Substitutions in a nanobody against an HPt domain-containing protein

The target was an HPt domain-containing protein from Rhodobacterales.

Target sequence: MSDPTIQITARNSALVDTTAVMGLERSLGTVRCREYVEETIFQITEKLAKLEGALGREDLKSAHDYTVSLIGLSARIGLIRMGMVASDLIEVLGQEDLTAAHAVGSRLIRLGEESLFSLVRLGGDGV

Starting nanobody, numbered sequentially along the chain: EVQLVESGGGLVQPGRSLTLSCAASGFISDRDFMGWYRQAPGKQRELVAAIINGLTLYADSVKGRFTISRDNAKNSIYLQMNSLRPEDTALYYCAKARRRGGVLSFDSDLLYWGQGTQVTVSS

Predicted complex (target, then binder):
């Protein structure tokens, strides 16, 4: 039976690959899986905030490093679309195209927020 | 252990603004998930806005109209609600994630809740 975290994820599956989270649950057990996902979400929030700051001050090297971290973090819990947009940002940062970096960076941050909202959102029945 | 007290609700006309406040009796920090939920009559409780580590998250229905903020020195979060609509009528709850072995939980069973403050938007 799904726990509340997995249930929330299933309702928003376009943003989250539920098979990745289910695989984690099978290998770690429900409690350890929940802890892993929650810690990963916290690390994502840290990196999104830092990325936003780096882009705002046009620090492309720091933006690159935070984006690399986001690729790894999103892969851990199946945030496929977030990972794809993060890879696009890496490409754009490598070209040092500041206008494109702001545009793709803004898209990544918005997608990250949507993905995290989907994971945090409560199912109404359990409250 | 942690108590949350909401305030600032009331009866307002459509198009007007309100600010909700939530004071926590316990220690809060940037690492803490905190958020605002609402429950309209006959509906399920839904997440409206959340803040974690400075990142703000919003339901689509309130984006551009509502702003969540945190003041760690006052152990408080706020919800600025602009351009209020009748469908925003609900009991608004403040929530904070419990820590479990140093890990945040986003499960509703693992949240601290306040008592709620009523917001009614009506002519």
């Amino acid at each position: 039976m799904s726990d509340p975290t997995i249930q929330i994820t299933a309702r928003n599956s376009a943003l989250v690959d539920t098979t990745a989270v289910m695989g984690l649950e099978r290998s770690l057990g429900t409690v350890r899986c929940r802890e892993y996902v929650e810690e990963t979400i916290f690390q994502i929030t840290e990196k999104l905030a830092k990325l936003e700051g780096a882009l705002g001050r046009e620090d492309l090297k720091s933006a690159h490093d935070y984006t690399v971290s986001l690729i790894g973090l999103s892969a851990r819990i199946g945030l496929i679309r977030m990972g794809m947009v993060a890879s696009d940002l890496i490409e754009v940062l490598g070209q040092e195209d500041l206008t494109a970096a702001h545009a793709v960076g803004s898209r990544l941050i918005r997608l990250g927020e949507e993905s995290l909202f989907s994971l945090v959102r409560l199912g109404g029945d359990g409250v | 252990e942690v108590q949350l007290v909401e305030s600032g609700g009331g009866l307002v006309q459509p198009g007007r603004s309100l600010t909700l406040s939530c004071a926590a009796s316990g220690f809060i920090s940037d690492r803490d998930f905190m958020g605002w939920y609402r429950q309209a009559p006959g509906k399920q409780r839904e997440l409206v806005a959340a803040i974690i580590n400075g990142l703000t998250l919003y339901a689509d229905s309130v984006k551009g109209r509502f702003t969540i903020s945190r003041d760690n020195a006052k152990n408080s979060i706020y919800l600025q609600m602009n351009s209020l609509r009748p469908e925003d009528t609900a009991l608004y709850y403040c929530a904070k994630a419990r820590r479990r072995g140093g890990v945040l939980s986003f499960d509703s069973d693992l949240l601290y809740w306040g008592q709620g403050t009523q917001v009614t938007v009506s002519s």

All structures and changes in binding described here were computed predictions, and none was measured.

The first candidate, L55M/R100K, likely made the binder neither tighter nor looser than the starting design, which remained the incumbent. In CDR2, L55 lay against target T45 and E113, and methionine kept both while also reaching target L48. In CDR3, R100 sat near the like-charged target R34, whereas lysine only grazed that residue and target E38. Both substitutions preserved the character of the side chain, which may be why little changed.

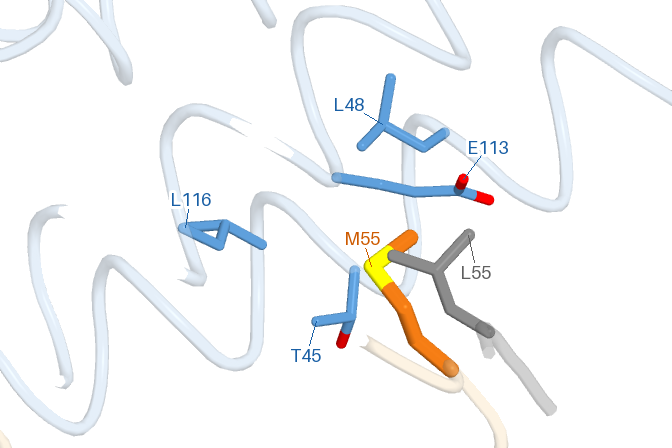
L55M, with the old side chain in gray, the new one in orange, and target T45, L48, E113 and L116 in blue. Only one of the repeated predictions is pictured each time, with dashes for its possible hydrogen bonds; the text counts only contacts that most of the models share.

The R31G variant was predicted to bind far more avidly than the incumbent and took its place. R31, in CDR1, had rested on target F42. Glycine hardly touched that ring, and binder V103 gained a contact with target E39. Since removing a side chain helped, the long, charged arginine may have been an awkward neighbor for the phenylalanine, or may have kept the loops from settling.

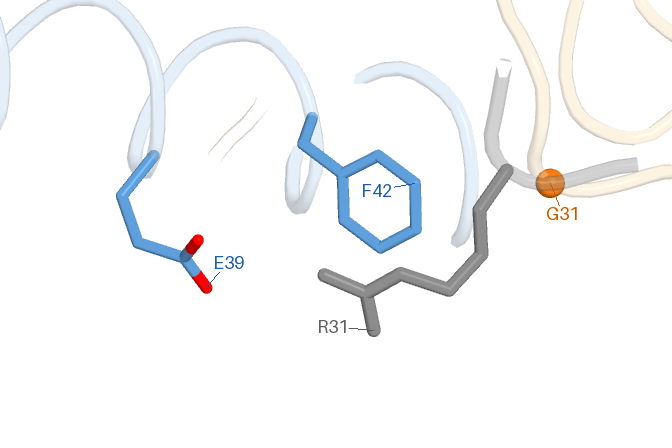
R31G beside target E39 and F42.

The computed outcome of V103F was a large loss of binding. This CDR3 position left target E39 for target I41 and V120, and the binder shifted. Binder R99 gained a salt bridge to target E38, but binder F33 lost target V120, and binder L57 lost target L116 and F117. The larger ring apparently found a hydrophobic site at the expense of packing elsewhere.

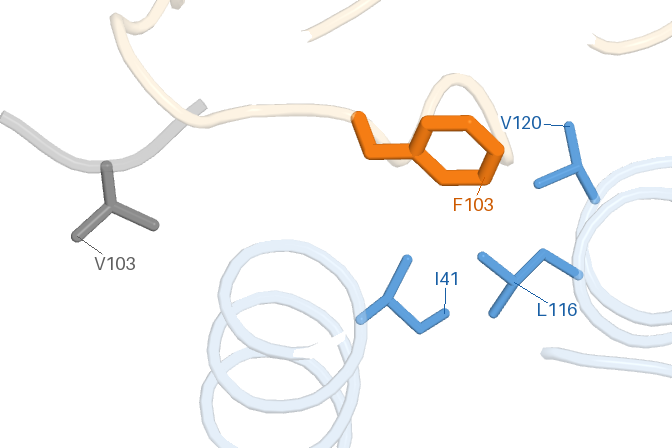
V103F with target I41, L116 and V120, the old binder superimposed on the new pose.

With G31S/V103L, binding was expected to be poorer than the incumbent's. Serine restored packing against target F42, while leucine moved position 103 from target E39 to I41 and F42. Binder L104 lost its own contact with that phenylalanine, and binder S105 lost a hydrogen bond to target E38, although binder R100 no longer sat near target R34. This candidate alone could not assign the loss to either substitution.

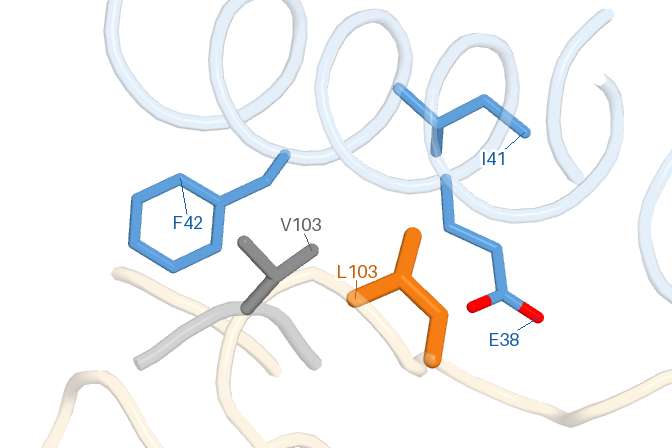
V103L with target E38, I41 and F42, the old binder superimposed on the new pose.

F106L likely made the binder looser than the incumbent. F106, in CDR3, lay against target E38, I41 and V120, and its backbone hydrogen-bonded to target E38 and G124. Leucine retained the E38 and V120 contacts but lost the others, and binder V103 and S105 lost their contacts with target E39 and E38, respectively. The smaller, branched side chain probably filled the space between the target helices less well than the ring.

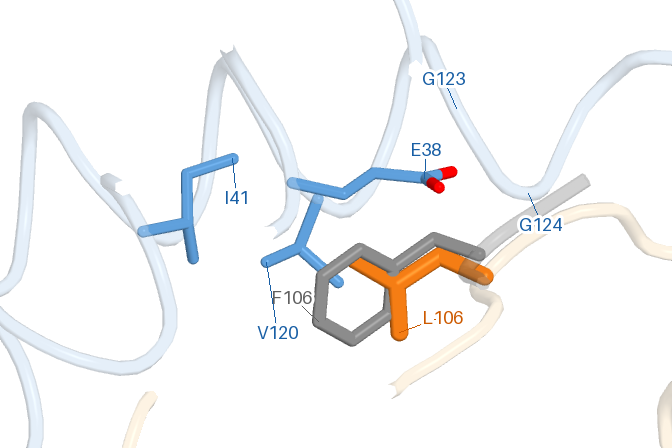
F106L among target E38, I41, V120, G123 and G124.

The F33I variant was predicted to bind far less avidly than the incumbent. F33, in CDR1, had packed against target V120. The variant could not be placed reliably on the target, so there were no new contacts to interpret. Isoleucine is also hydrophobic, which suggested that the reach or flat shape of the ring mattered.

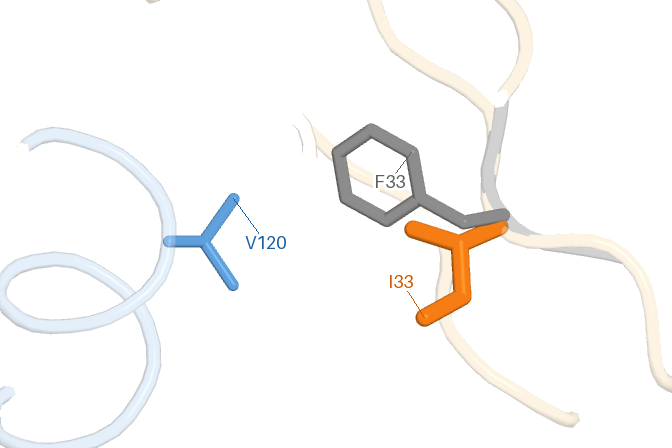
F33I near target V120, the variant superimposed on the earlier design's pose.

The modelled outcome of G31S alone was no real change in binding, so the incumbent kept its glycine. Serine leaned on target F42, which glycine had only brushed. Touching that ring was thus not harmful in itself, and arginine's size or charge was the likelier problem. The result also pointed to V103L as the source of the loss in G31S/V103L.

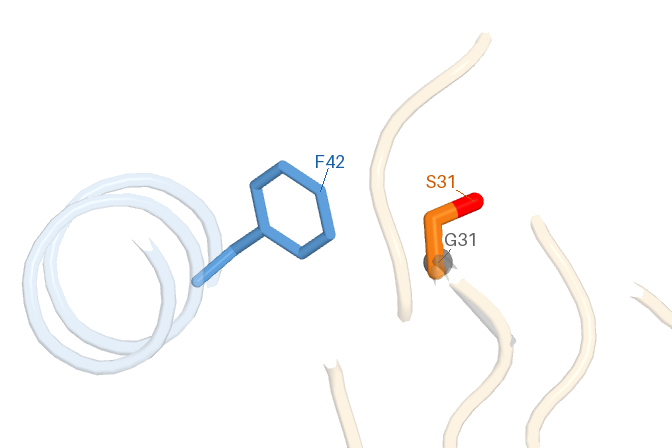
G31S next to target F42.

With R100P/F106L, binding was likely to be comparable, and the incumbent stayed. R100 had formed a salt bridge with target E35 while lying near the positive target R34, and proline made no lasting contact. The binder shifted, leaving L106 just skimming target R121 and G123. Binder V103 traded target E39 for E38 and I41, binder L47 gained target V120, and binder N53 and L104 lost target F42. Because F106L alone had been unfavorable, the proline seemed to compensate, perhaps by reshaping CDR3.

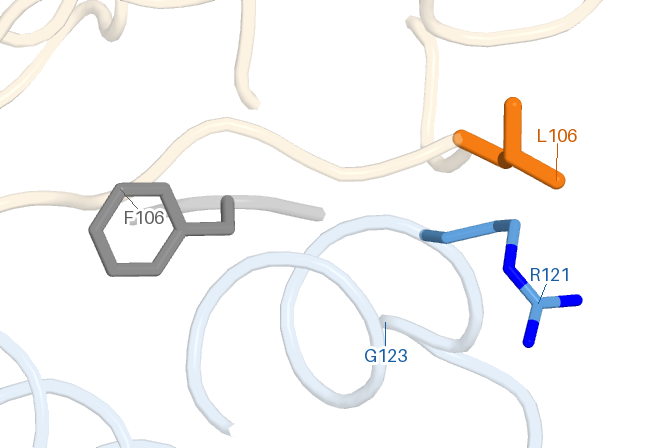
F106L with target R121 and G123, the old binder superimposed on the new pose.

N53T likely made the binder much looser than the incumbent. N53, in CDR2, had sat against target F42, T45 and E46 and formed a hydrogen bond with T45. No dependable pose emerged with threonine. It too can form hydrogen bonds, but it is shorter and branches next to the backbone, so it may have been unable to reproduce the geometry of the amide.

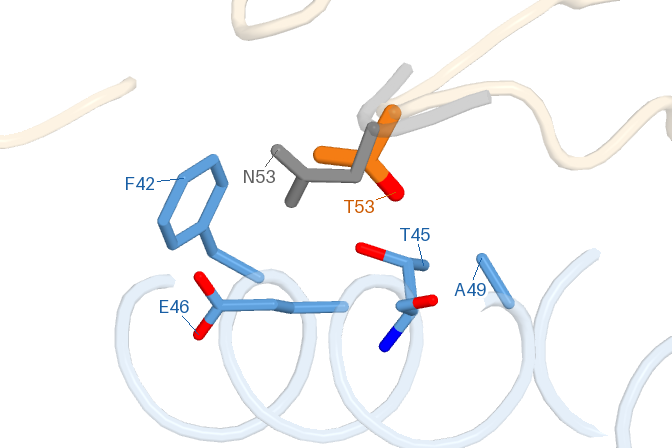
N53T with target F42, T45, E46 and A49.

The L55R/S108T variant was predicted to bind more avidly and became the incumbent, with R31G carried along. Arginine kept leucine's packing against target T45, L48 and E113 and added salt bridges to target E52 and E113. Its hydrocarbon stem and positive tip seemed well matched to a nonpolar patch flanked by acids. In CDR3, S108 had only brushed target G123 and G124, whereas threonine packed against G124 and hydrogen-bonded to its backbone. The pose shifted, with binder K63 gaining a salt bridge to target E114 and binder N53 leaving target F42. Neither substitution was tested alone, so the credit could not be divided.

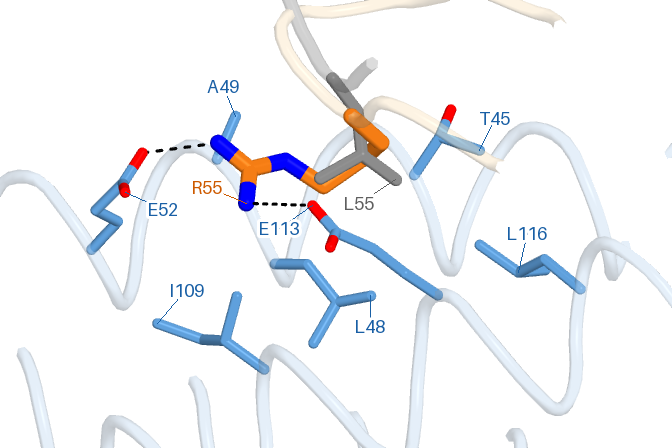
L55R with target T45, L48, E52, E113 and their neighbors.

The computed outcome of F106R was a large loss of binding relative to the new incumbent. The ring had covered target E38, I41 and V120, and the arginine variant yielded no trustworthy placement. A positive charge might look attractive beside the glutamate, but it probably could not replace a ring against the isoleucine and valine.

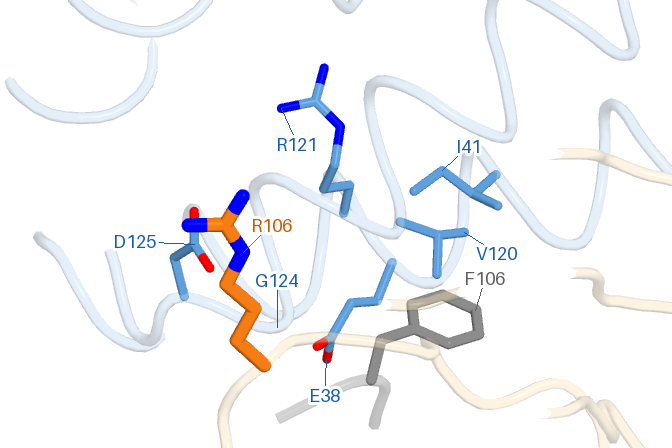
F106R with target E38, I41, V120, R121, G124 and D125, the variant superimposed on the earlier design's pose.

With N53M/Y58F, binding was expected to be far poorer. Methionine kept the packing against target T45 and E46 and added target F42, but the hydrogen bond to T45 was gone. Position 58, also in CDR2, made only glancing contact with target F117 before and after. The missing hydrogen bond was a plausible cause, though a cost from Y58F could not be excluded.

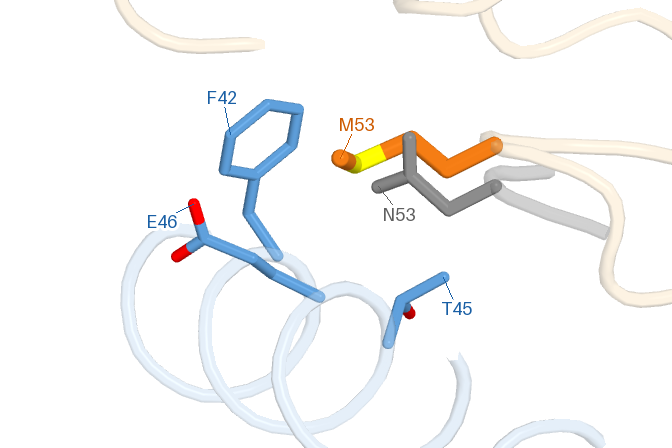
N53M with target F42, T45 and E46.

N53H likely made the binder much looser than the incumbent. Histidine lay against target F42 and T45 but lacked asparagine's hydrogen bond to T45 and its contact with target E46. The ring has polar atoms, but presumably could not present them in the same place.

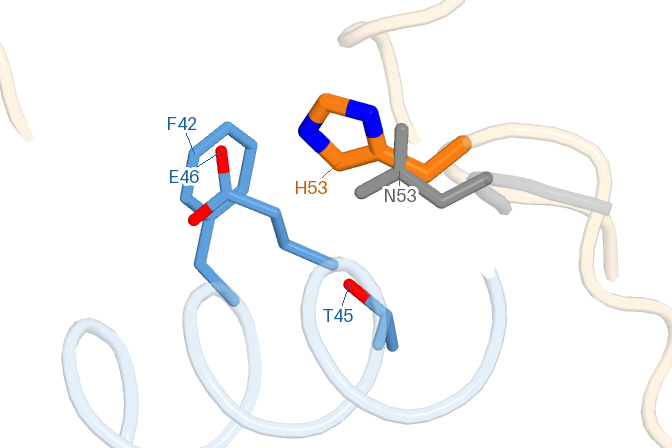
N53H beside target F42, T45 and E46.

The N53Q variant was predicted to bind less avidly than the incumbent. Glutamine touched target F42 and T45, losing target E46 and the hydrogen bond, and binder R55 also came off target T45. Keeping the amide may explain why the loss was milder than with the other replacements here, but even one extra methylene appeared to spoil the fit.

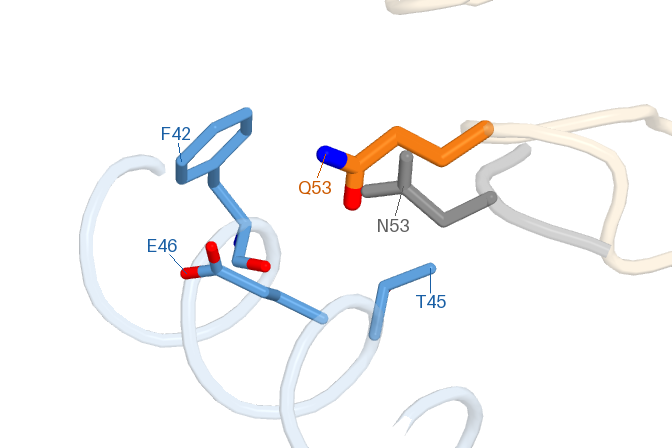
N53Q alongside target F42, T45 and E46.

The modelled outcome of R55Y/L104R was a large loss of binding. Tyrosine gave up all of R55's packing and its salt bridges to target E52 and E113, while arginine at 104 in CDR3 gave up leucine's contact with target F42. Neither found a stable partner. As the binder shifted, its L57 lost target L116, its K63 lost target E114, and its F106 lost the backbone hydrogen bond to target E38. Either substitution, or both, could have been responsible.

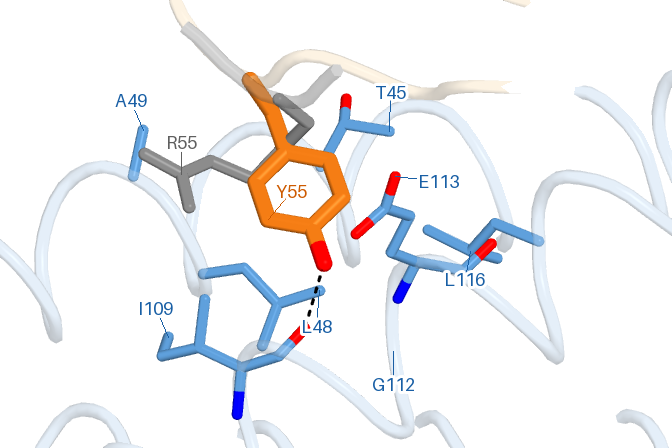
R55Y with target T45, L48, A49, I109, G112, E113 and L116.

With A59V, binding was likely to be far poorer than the incumbent's. A59, in CDR2, had rested against target F117, and the valine variant had no reliable bound arrangement. A reasonable inference was that the surfaces met too closely there to admit two more methyl groups.

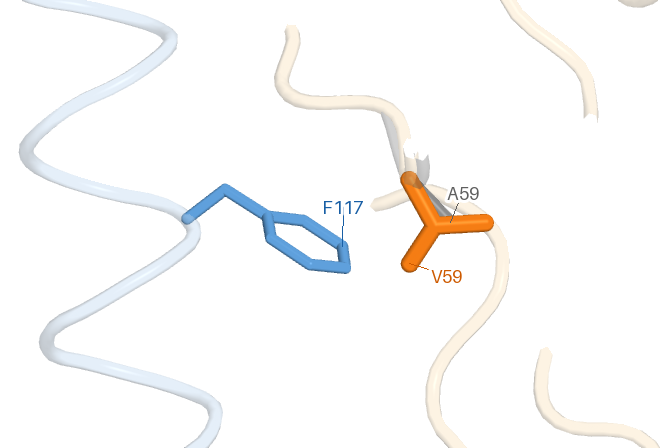
A59V near target F117, the variant superimposed on the earlier design's pose.

T56K likely made the binder tighter than the incumbent, and it was kept. Threonine and lysine at this CDR2 position both only grazed target E113, so the contacts did not explain the gain. Longer-range attraction to the acidic surface around target E113 and E114 was one possibility.

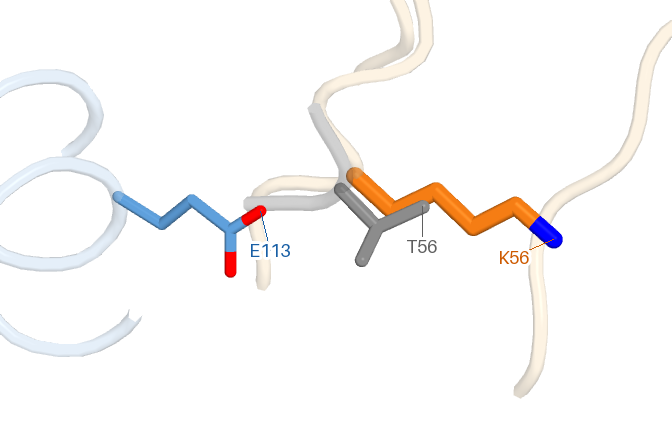
T56K next to target E113.

The best design overall was R31G/L55R/T56K/S108T, which had a confidently modelled interface and was predicted to bind far better than the starting nanobody.

Final sequence: EVQLVESGGGLVQPGRSLTLSCAASGFISDGDFMGWYRQAPGKQRELVAAIINGRKLYADSVKGRFTISRDNAKNSIYLQMNSLRPEDTALYYCAKARRRGGVLSFDTDLLYWGQGTQVTVSS

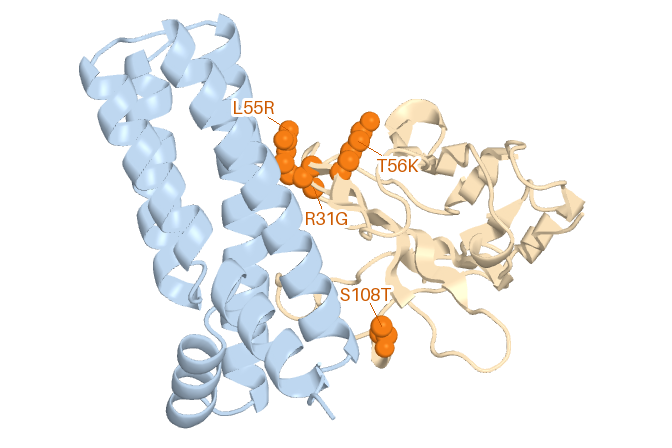
The whole final complex, with the target in pale blue, the binder in pale orange, and the side chains that differ from the start as orange spheres.

Taken together, the predictions favored a binder that fitted closely over the hydrophobic parts of the target helices and offered positive charge to the acids beside them. Binder F33, L47, L57 and A59 covered the target patch of L116, F117 and V120, binder I52 and L104 met target F42, and binder F106 spanned target E38, I41 and V120. Shape seemed to count as much as hydrophobicity, with phenylalanine preferred at 33 and 106, alanine at 59 and valine at 103. Leucine at 106 was tolerated only alongside R100P.

On the binder's polar side, the predictions favored asparagine at 53 for its hydrogen bond to target T45, a small residue such as glycine or serine at 31, and lysine at 56. They also favored, as a pair, arginine at 55 reaching target E52 and E113 and threonine at 108 meeting target G124, with binder K63 bridging to target E114. The changes to avoid, by the same predictions, were arginine at 31 or 106, extra bulk at 59 or 103, isoleucine at 33, the R55Y/L104R combination, and even a conservative replacement of N53.